# Reviewing a nanobody interface with a penicillinase repressor

The target is a penicillinase repressor from Anaerobutyricum hallii, possibly just one domain of the protein. The site combines two helical stretches with neighbouring strands near the ends of the chain.

Target sequence: MTDSIIRLTKSEEKIMKMFWKQNGEPLTSSEVVEASPDRNWKASSVHLLLNSLLNKGVIEVRGFKRTAKNYARTFQPSLSKIESTYIILS

Starting nanobody (VHH): QVQLVESGGGLVQAGGSLRLSCAASGSISNFNNIGWYRQAPGKERELVAAIIVVFDGTYYADSVKGRFTISRDNAKNTVYLQMNSLKPEDTAVYYCAALDAEDKRRYWGQGTQVTVSS

Modelled complex:
């Protein structure tokens, strides 16, 4: 019915691989950077990349984590999306 | 056409172990994902563990984390589920399932019964 094919960039692929190495545990953007020591993307781009992955539906906001002065969204990969959608890597 | 054949089910006492095998008719690298579902009588089928092939990762349901381990042998086109510390709640028919990359269909095996007695 809807498009069941999603194309990911190499940076997006790296982030998704990091998430699935951690069993899809929810992470803040800071934790995504910290969990990606071998990243091929700049730490300053993490929010742009996560928003792109959200728009593609391959990750979702799971909840919020309190930080020192703020709340930070936590993100996790979408199990239902991986089960139903063919994903193309660059 | 993908064929998936499960084996390794059986009767085991609580605390015991079993290893399930899923032999695929084609290369596992051709799947987006491949893994194990289970269905107990009167319950809905649930995903237990999967290899997220496209991202080189794994998934485990909370109910089996730390007890079950999924693995693969690419040369044999086989996926394994090592089930340790089994509980009566793990009793179910276990199904191998895979999302094929080429035709974008999900294929299912016939299932193998696992029974854990208390």
């Amino acid at each position: 019915m809807t498009d069941s094919i999603i194309r990911l960039t190499k940076s997006e692929e790296k982030i998704m691989k990091m998430f699935w190495k951690q069993n899809g545990e929810p992470l803040t953007s800071s934790e995504v950077v910290e969990a990606s020591p071998d990243r091929n993307w700049k730490a300053s781009s993490v929010h742009l990349l996560l928003n792109s992955l959200l728009n593609k539906g391959v990750i979702e906001v799971r909840g919020f984590k309190r930080t020192a002065k703020n709340y930070a969204r936590t993100f996790q990969p979408s199990l239902s999306k991986i089960e139903s959608t063919y994903i193309i890597l660059s | 056409q993908v064929q998936l054949v499960e084996s390794g089910g059986g009767l085991v006492q609580a605390g015991g172990s079993l290893r399930l095998s899923c032999a695929a008719s084609g290369s596992i690298s051709n799947f987006n994902n491949i893994g194990w579902y289970r269905q107990a009588p009167g319950k809905e089928r649930e995903l237990v563990a999967a290899i997220i092939v496209v991202f080189d990762g794994t998934y485990y349901a909370d109910s089996v984390k730390g007890r079950f381990t999924i693995s693969r042998d690419n040369a044999k086109n086989t996926v394994y589920l090592q089930m340790n510390s089994l509980k009566p709640e793990d009793t179910a028919v276990y199904y191998c399932a895979a999302l094929d990359a080429e035709d974008k269909r999900r294929y299912w095996g016939q299932g193998t019964q696992v029974t854990v007695s208390s």

Residues are numbered sequentially along each chain, without an antibody numbering scheme. Every structure and binding effect described here is a computational prediction rather than a measurement. Each trial makes its swaps in the working design, the best binder up to that point.

## CDR2 and its neighbouring loops

Relative to the starting design, Phe55Tyr + Gly57Asn is predicted to make the nanobody a far poorer binder. Phe55, in CDR2, lies among target Leu8, Met16, Lys17, Trp20, Ile82 and Ile87, while Gly57 grazes target Trp20. The variant has no reliable bound structure. A hydroxyl may be unwelcome in that greasy pocket, or asparagine may crowd the loop. The pair is dropped.

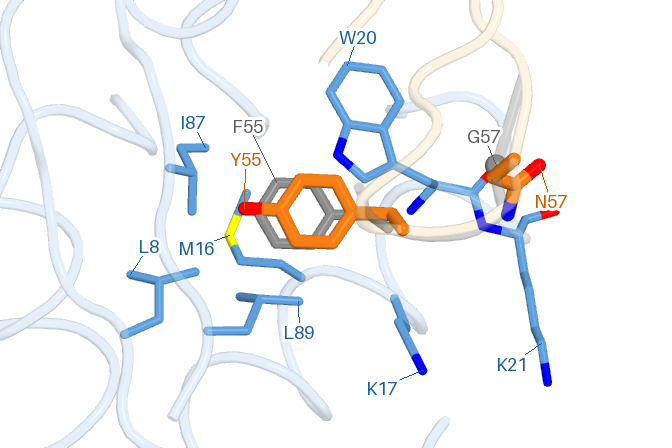
Phe55Tyr + Gly57Asn near target Met16, Trp20 and Ile87, with old side chains gray, new ones orange and target residues blue. Only one of the repeated predictions is pictured each time, with dashes for its possible hydrogen bonds; the description keeps to bonds found in a majority of the models.

Should Gly57Met + Ala101Val be adopted, the target is expected to be held much more weakly. Both swaps enlarge small residues, one beside target Trp20 and the other in CDR3 against target Tyr86. The complex can no longer be modelled with confidence, so crowding at either spot is only a guess. Neither swap stays.

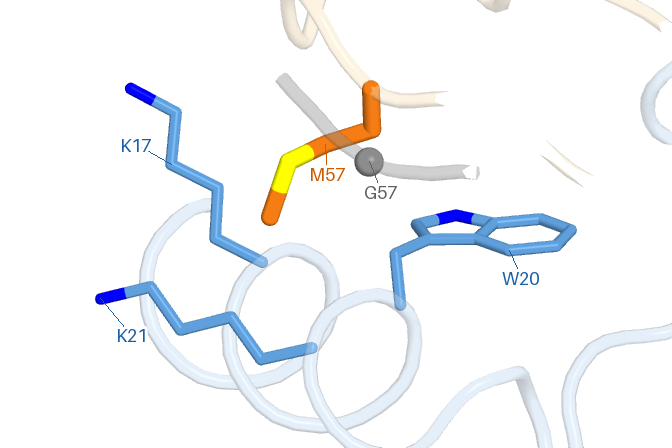
Gly57Met beside target Lys17, Trp20 and Lys21.

With Val54Pro + Lys104Arg, the modelled interface is likely worse than the working design's. Proline keeps valine's contact with target Leu89 but loses Ile87, and arginine in CDR3 keeps target Ile5 but loses Tyr86. Binder Asn33 and Phe55 also let go of target Ile82. A new hydrogen bond from binder Asn32 to the target's Thr85 backbone apparently cannot offset the thinner packing, and the pair is set aside.

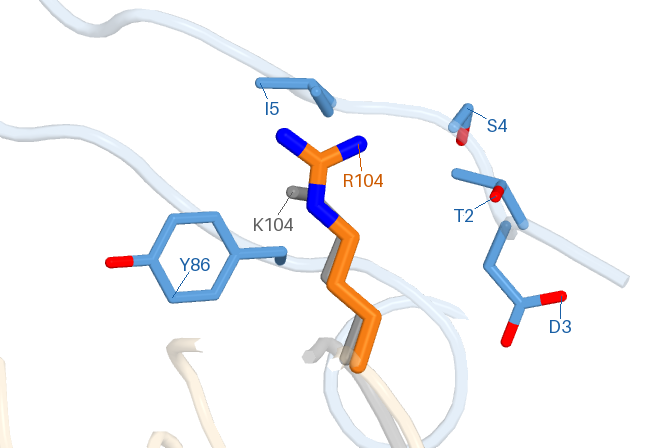
Lys104Arg near target Asp3, Ile5 and Tyr86.

Computed for Asn32Ala + Phe55Trp: far weaker binding. Alanine trims a CDR1 side chain that rests on target Tyr86, while tryptophan asks the Phe55 pocket to take a larger ring. No dependable complex emerges to show which matters more, and both are discarded.

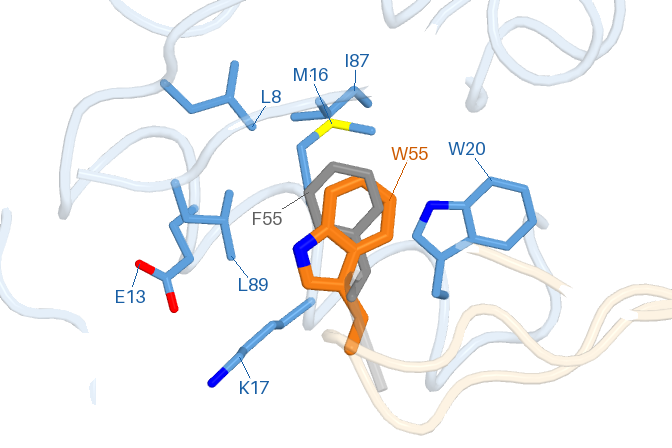
Phe55Trp among target Leu8, Met16, Trp20 and Ile87.

Predicted binding after Phe55Ala is far worse than that of the working design. This single swap removes the ring that reaches both target helices and the strands, and the nanobody no longer settles convincingly on the target. Phe55 appears to anchor the interface, and it stays.

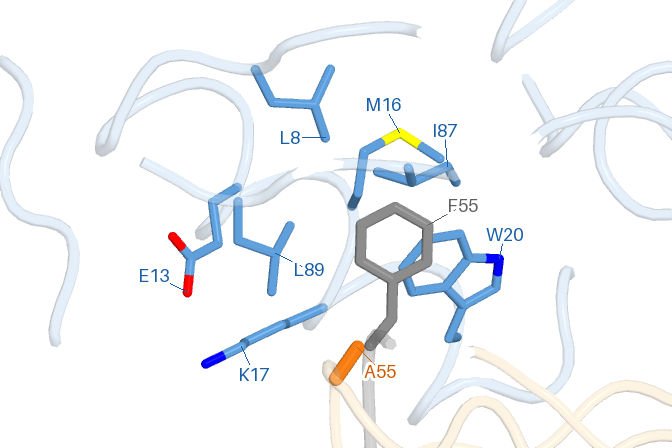
Phe55Ala among target Leu8, Met16, Trp20 and Ile87.

When Phe55Met + Leu99Ile is introduced, modelled binding is greatly weakened, with no trustworthy placement of the binder. Leu99, in CDR3, only brushes target Ile82, Glu83 and Thr85. That makes a flexible methionine in place of the flat ring the likelier cause, although the trial does not separate them. Neither is kept.

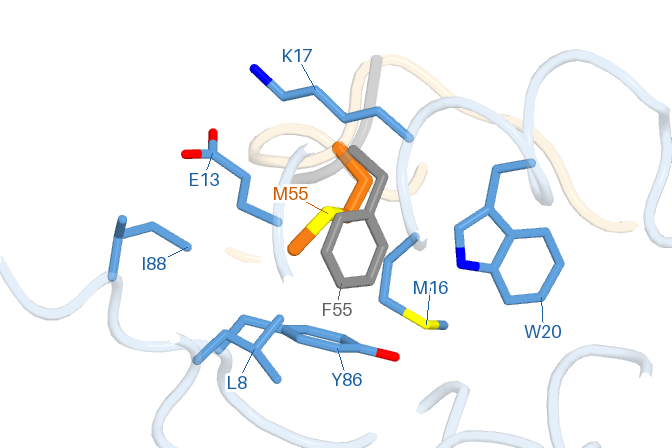
Phe55Met near target Leu8, Met16 and Trp20.

Relative to the working design, Val54Met + Leu99Arg gives a roughly equivalent binder in the prediction. Methionine covers target Ile87 and Leu89 as valine does. Arginine lies against target Glu83 and hydrogen-bonds to its backbone, and binder Phe55 reaches target Leu89. However, binder Asn32 leaves target Tyr86, and binder Asn33 and Ile52 lose target Ile82. Gains and losses seem to cancel, so the working design stands.

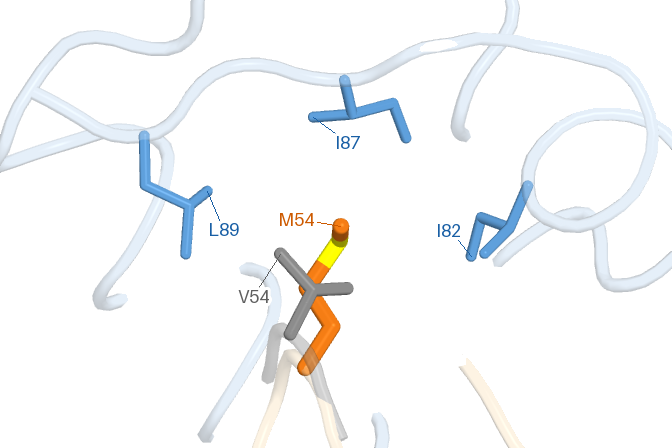
Val54Met beside target Ile82, Ile87 and Leu89.

Should Asn32Tyr + Phe55Trp be adopted, the computed hold on the target becomes far weaker, and the bound arrangement is again uncertain. Tryptophan at 55 has now fared badly with both a small and a large residue at 32. That suggests it is too bulky for the pocket, but both trials also remove the asparagine by target Tyr86. The pair is dropped.

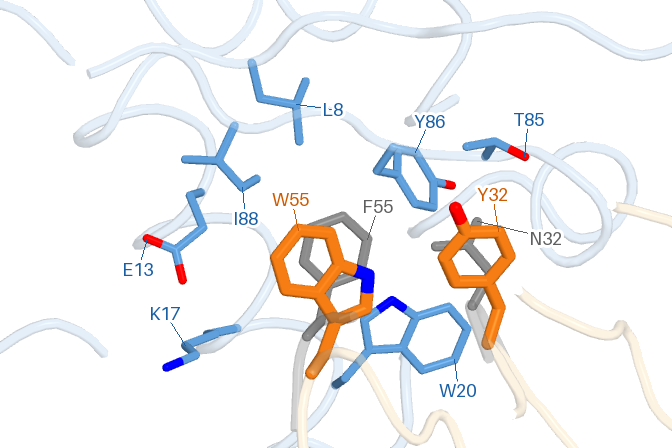
Phe55Trp + Asn32Tyr near target Leu8, Trp20 and Tyr86.

## CDR3 and CDR1 along the Tyr86 strand

With Asp100Ser, the predicted interface is likely better than the working design's. The CDR3 aspartate has no lasting target contact, and serine only skims target Tyr86, though binder Phe55 now also reaches target Leu89. These small changes hardly explain the gain. Removing a negative charge near a nonpolar surface may help, or the loop may sit more comfortably. Ser100 joins the working design.

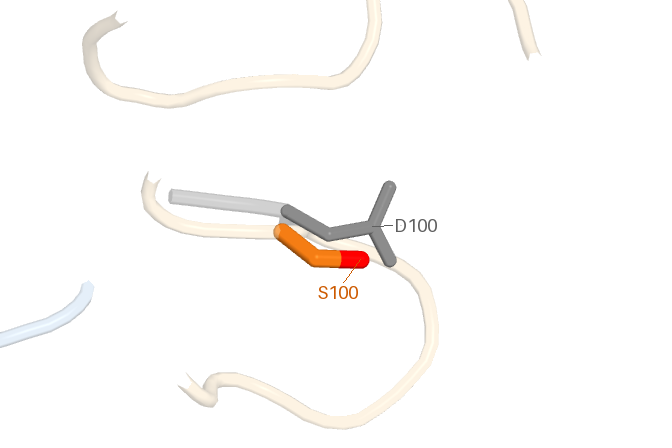
Asp100Ser, with no target residue close enough to be drawn.

Computed for Asn32Ile: much weaker binding. In the current working design, Asn32 both rests on target Tyr86 and hydrogen-bonds to the backbone of target Ile87. Isoleucine keeps the packing but has no polar group for that bond, and binder Phe55 slips off target Leu89. The exposed strand edge seems to need a hydrogen-bonding partner, so asparagine stays.

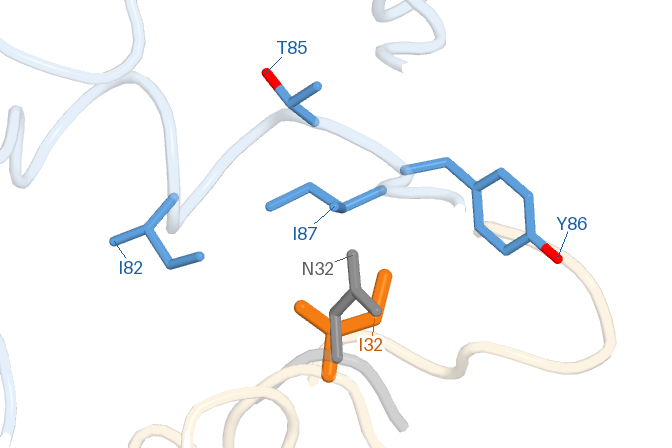
Asn32Ile beside target Thr85, Tyr86 and Ile87.

Binding after Asn32Asp + Ser100Lys is predicted to be far worse than that of the working design. Aspartate has asparagine's shape but lacks its donor NH2, and it makes only glancing contact with target Tyr86 and Ile87. Lysine touches Tyr86 as lightly as serine does. Binder Lys104 gains a backbone hydrogen bond to target Tyr86 but loses target Ile5, and binder Phe55 loses target Leu89. The missing Ile87 bond is a plausible cause, though the added lysine may contribute. Both swaps are dropped.

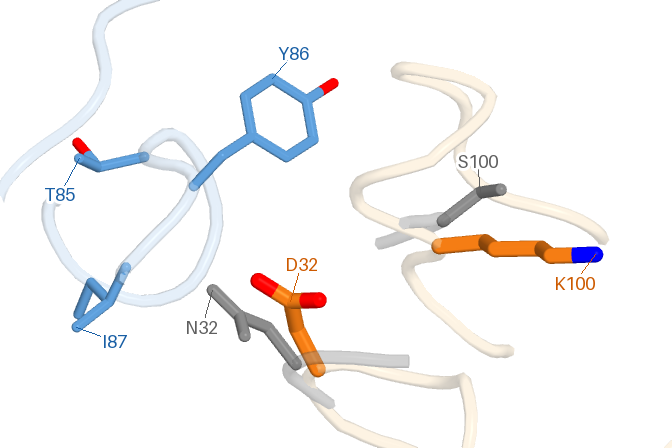
Asn32Asp + Ser100Lys along target Thr85, Tyr86 and Ile87.

## The surface around Trp20 and Ile82

When Ile52Leu + Val54Trp is introduced, computed binding is sharply weakened and no credible complex forms. In CDR2, Ile52 sits against target Trp20 and Ile82, and Val54 against target Ile87 and Leu89. Both replacements are hydrophobic, so shape is the probable problem, whether from the shifted branch or the large indole. The working design is unchanged.

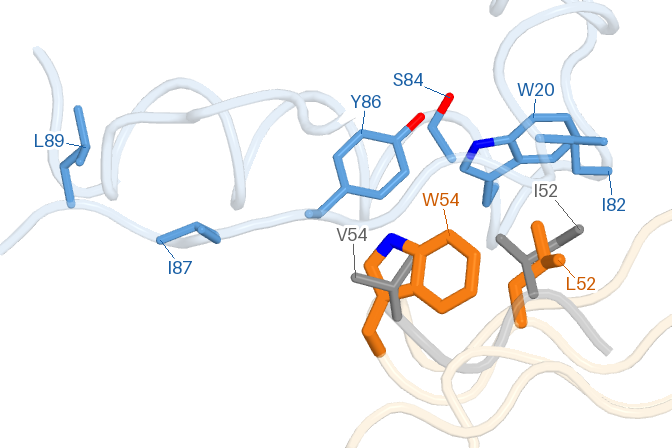
Val54Trp + Ile52Leu near target Trp20, Ile82, Ile87 and Leu89.

Relative to the working design, Gly57Ala is expected to make a poorer binder. The added methyl turns a light touch on target Trp20 into real packing, but binder Ile52 and Phe55 both lose target Ile82, and Phe55 loses Leu89 too. In this setting the methyl may nudge CDR2 out of its seat. Glycine is retained.

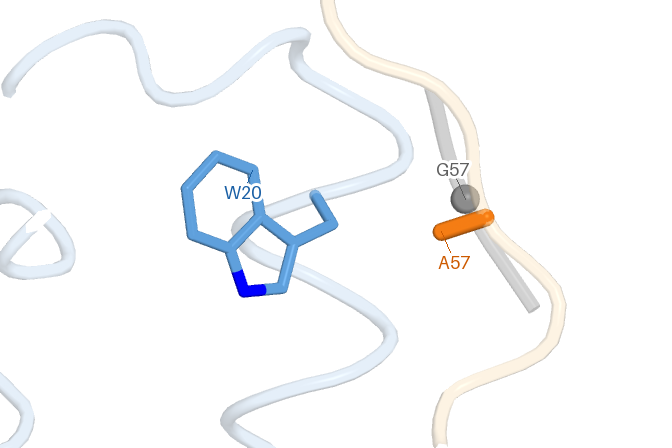
Gly57Ala beside target Trp20.

Should Asn33Phe be adopted, the target is predicted to be held about equally tightly. This CDR1 position trades a hydrogen bond to the target's Ile82 backbone for ring packing on Ile82 and Glu83. Binder Leu99 gains target Ser84, while binder Phe55 loses target Leu89. The exchange looks even, and the swap is not taken up here.

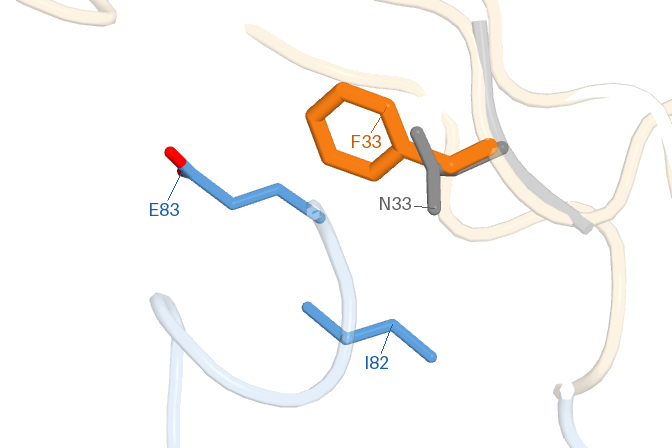
Asn33Phe against target Ile82 and Glu83.

With Phe55Ile, the modelled interface is likely far worse than the working design's, and the binder's position becomes unreliable. Isoleucine is strongly hydrophobic, yet shorter and branched. The pocket between target Leu8, Met16, Trp20 and Ile87 therefore seems to need the reach and flatness of a phenyl ring. Phe55 remains.

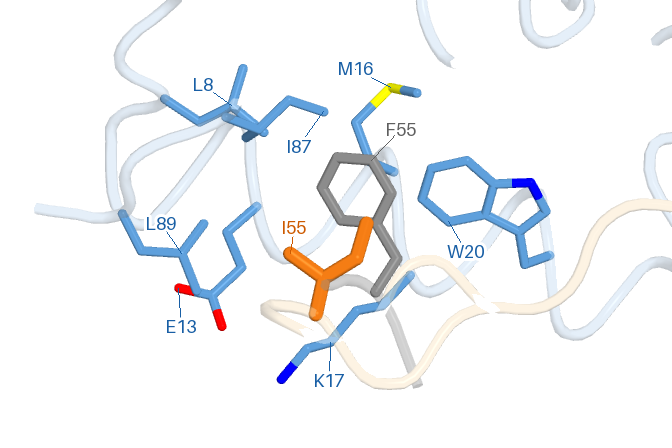
Phe55Ile among target Leu8, Met16, Trp20 and Ile87.

## The flanks, from Ile5 to Leu79

Computed for Asn33Phe + Lys104Phe: tighter binding. Phe33 lies on target Glu83, and Phe104 takes over lysine's contacts with target Ile5 and Tyr86. Binder Asp56 gains a salt bridge to target Lys17, while binder Phe55, Tyr59 and Tyr60 lose contacts with target Leu89, Trp20 and Asn23, respectively. Since Asn33Phe alone is neutral, the gain probably comes from Phe104, alone or together with Phe33. An uncharged ring should suit this nonpolar patch better than lysine does. Both swaps enter the working design.

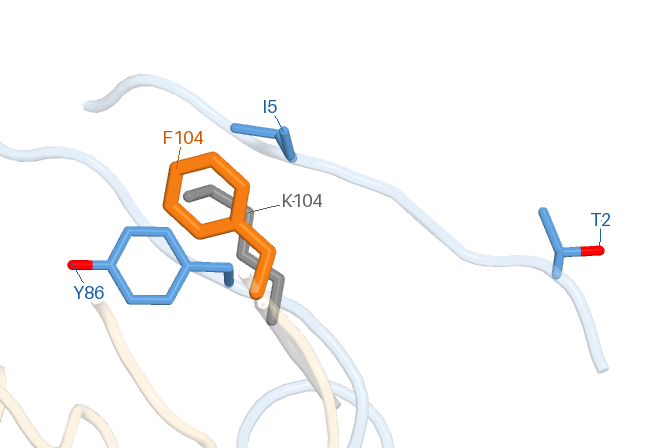
Lys104Phe near target Thr2, Ile5 and Tyr86.

Predicted binding after Gly57Ala, retried in this new background, is on par with that of the working design. Alanine again presses on target Trp20. This time binder Phe33 gains target Ile82 and binder Tyr59 and Tyr60 engage target Asn23, at the price of the salt bridge to target Lys17. The methyl's cost seems to depend on its surroundings, but it helps in neither setting, so glycine stays.

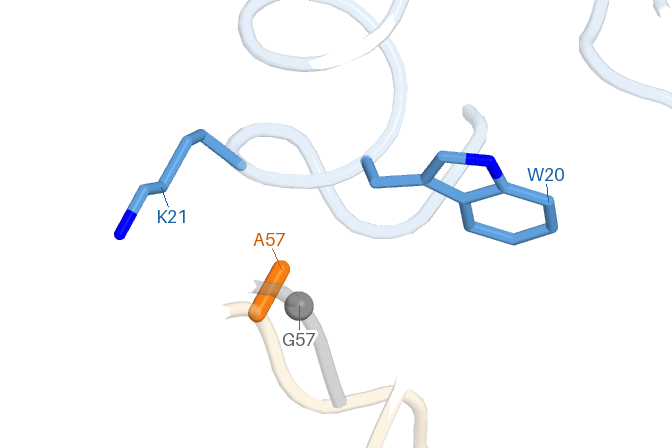
Gly57Ala beside target Trp20 and Lys21.

When Phe104Leu + Arg106Tyr is introduced, binding is expected to weaken. Leucine still contacts target Ile5 and Tyr86, with a smaller surface. Tyrosine packs against target Glu83 but gives up arginine's charge and its hydrogen bond to that residue's backbone. Binder Asn32 loses its bond to target Ile87, binder Leu99 leaves target Tyr86, and binder Asp62 approaches the like-charged target Glu25. Restored contacts with target Trp20 and Asn23 apparently fall short of compensating. Either swap could be responsible, and neither is kept.

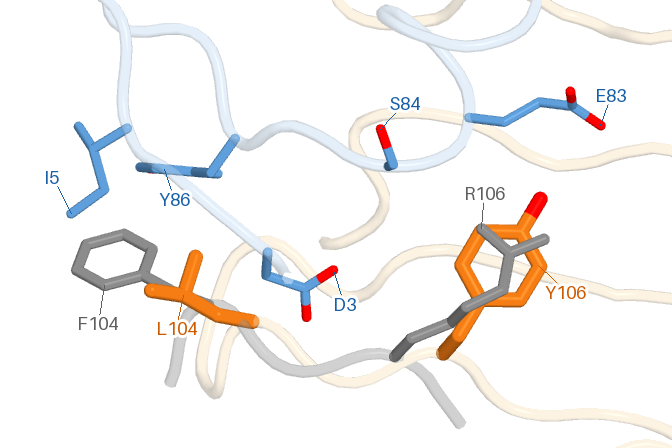
Phe104Leu + Arg106Tyr near target Asp3, Ile5, Glu83 and Tyr86.

Relative to the working design, Phe31Ile + Tyr59Ser is predicted to make a better binder. Position 31 in CDR1 has no stable target contact before or after, and serine in CDR2 keeps tyrosine's contact with target Leu79. Binder Ile52 now reaches Leu79 too, and binder Phe104 adds target Ile88. Shedding bulk may let the binder settle closer, but neither swap is tested alone. Both are carried forward.

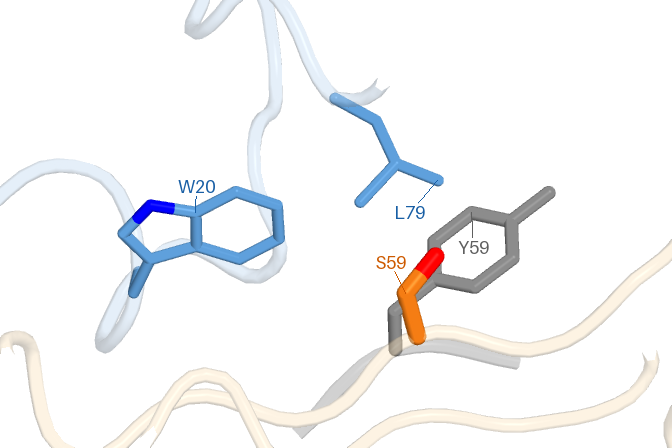
Tyr59Ser near target Trp20 and Leu79.

## The interface as a whole

The best design overall carries Phe31Ile + Asn33Phe + Tyr59Ser + Asp100Ser + Lys104Phe. Its complex is modelled with confidence, and its predicted binding is far better than that of the starting nanobody.

Final sequence: QVQLVESGGGLVQAGGSLRLSCAASGSISNINFIGWYRQAPGKERELVAAIIVVFDGTSYADSVKGRFTISRDNAKNTVYLQMNSLKPEDTAVYYCAALSAEDFRRYWGQGTQVTVSS

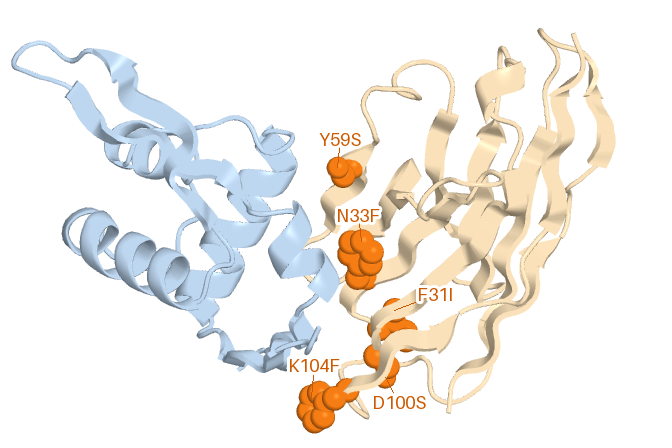
The whole final complex, with the target pale blue, the binder pale orange and the side chains that differ from the start as orange spheres.

Above all, the predictions favor phenylalanine at binder position 55, in the pocket formed by target Leu8, Met16, Lys17, Trp20, Ile82 and Ile87. Every variant replacing it fares far worse, although only alanine and isoleucine are tested alone. Around it they favor moderate aliphatic side chains, with Ile52 on target Trp20, Leu79 and Ile82, and Val54 on target Ile87 and Leu89. Glycine is the safest choice at 57, and serine suffices at 59.

Along the target strand, they favor binder Asn32 as a hydrogen-bonding partner for the Ile87 backbone, a small neutral residue at 100, and an aromatic ring at 104 over target Ile5, Tyr86 and Ile88. Position 33 accepts asparagine or phenylalanine. Polar contacts complete the modelled interface: binder Arg106 pairs with target Asp3 and bonds to the Glu83 backbone, framework Tyr37 bonds to target Glu83, and binder Asp56 pairs with target Lys17.

The changes to avoid, on these predictions, are reshaping the ring at 55, removing the amide at 32, and adding bulk to CDR2 that gains one contact while loosening the hydrophobic packing around it.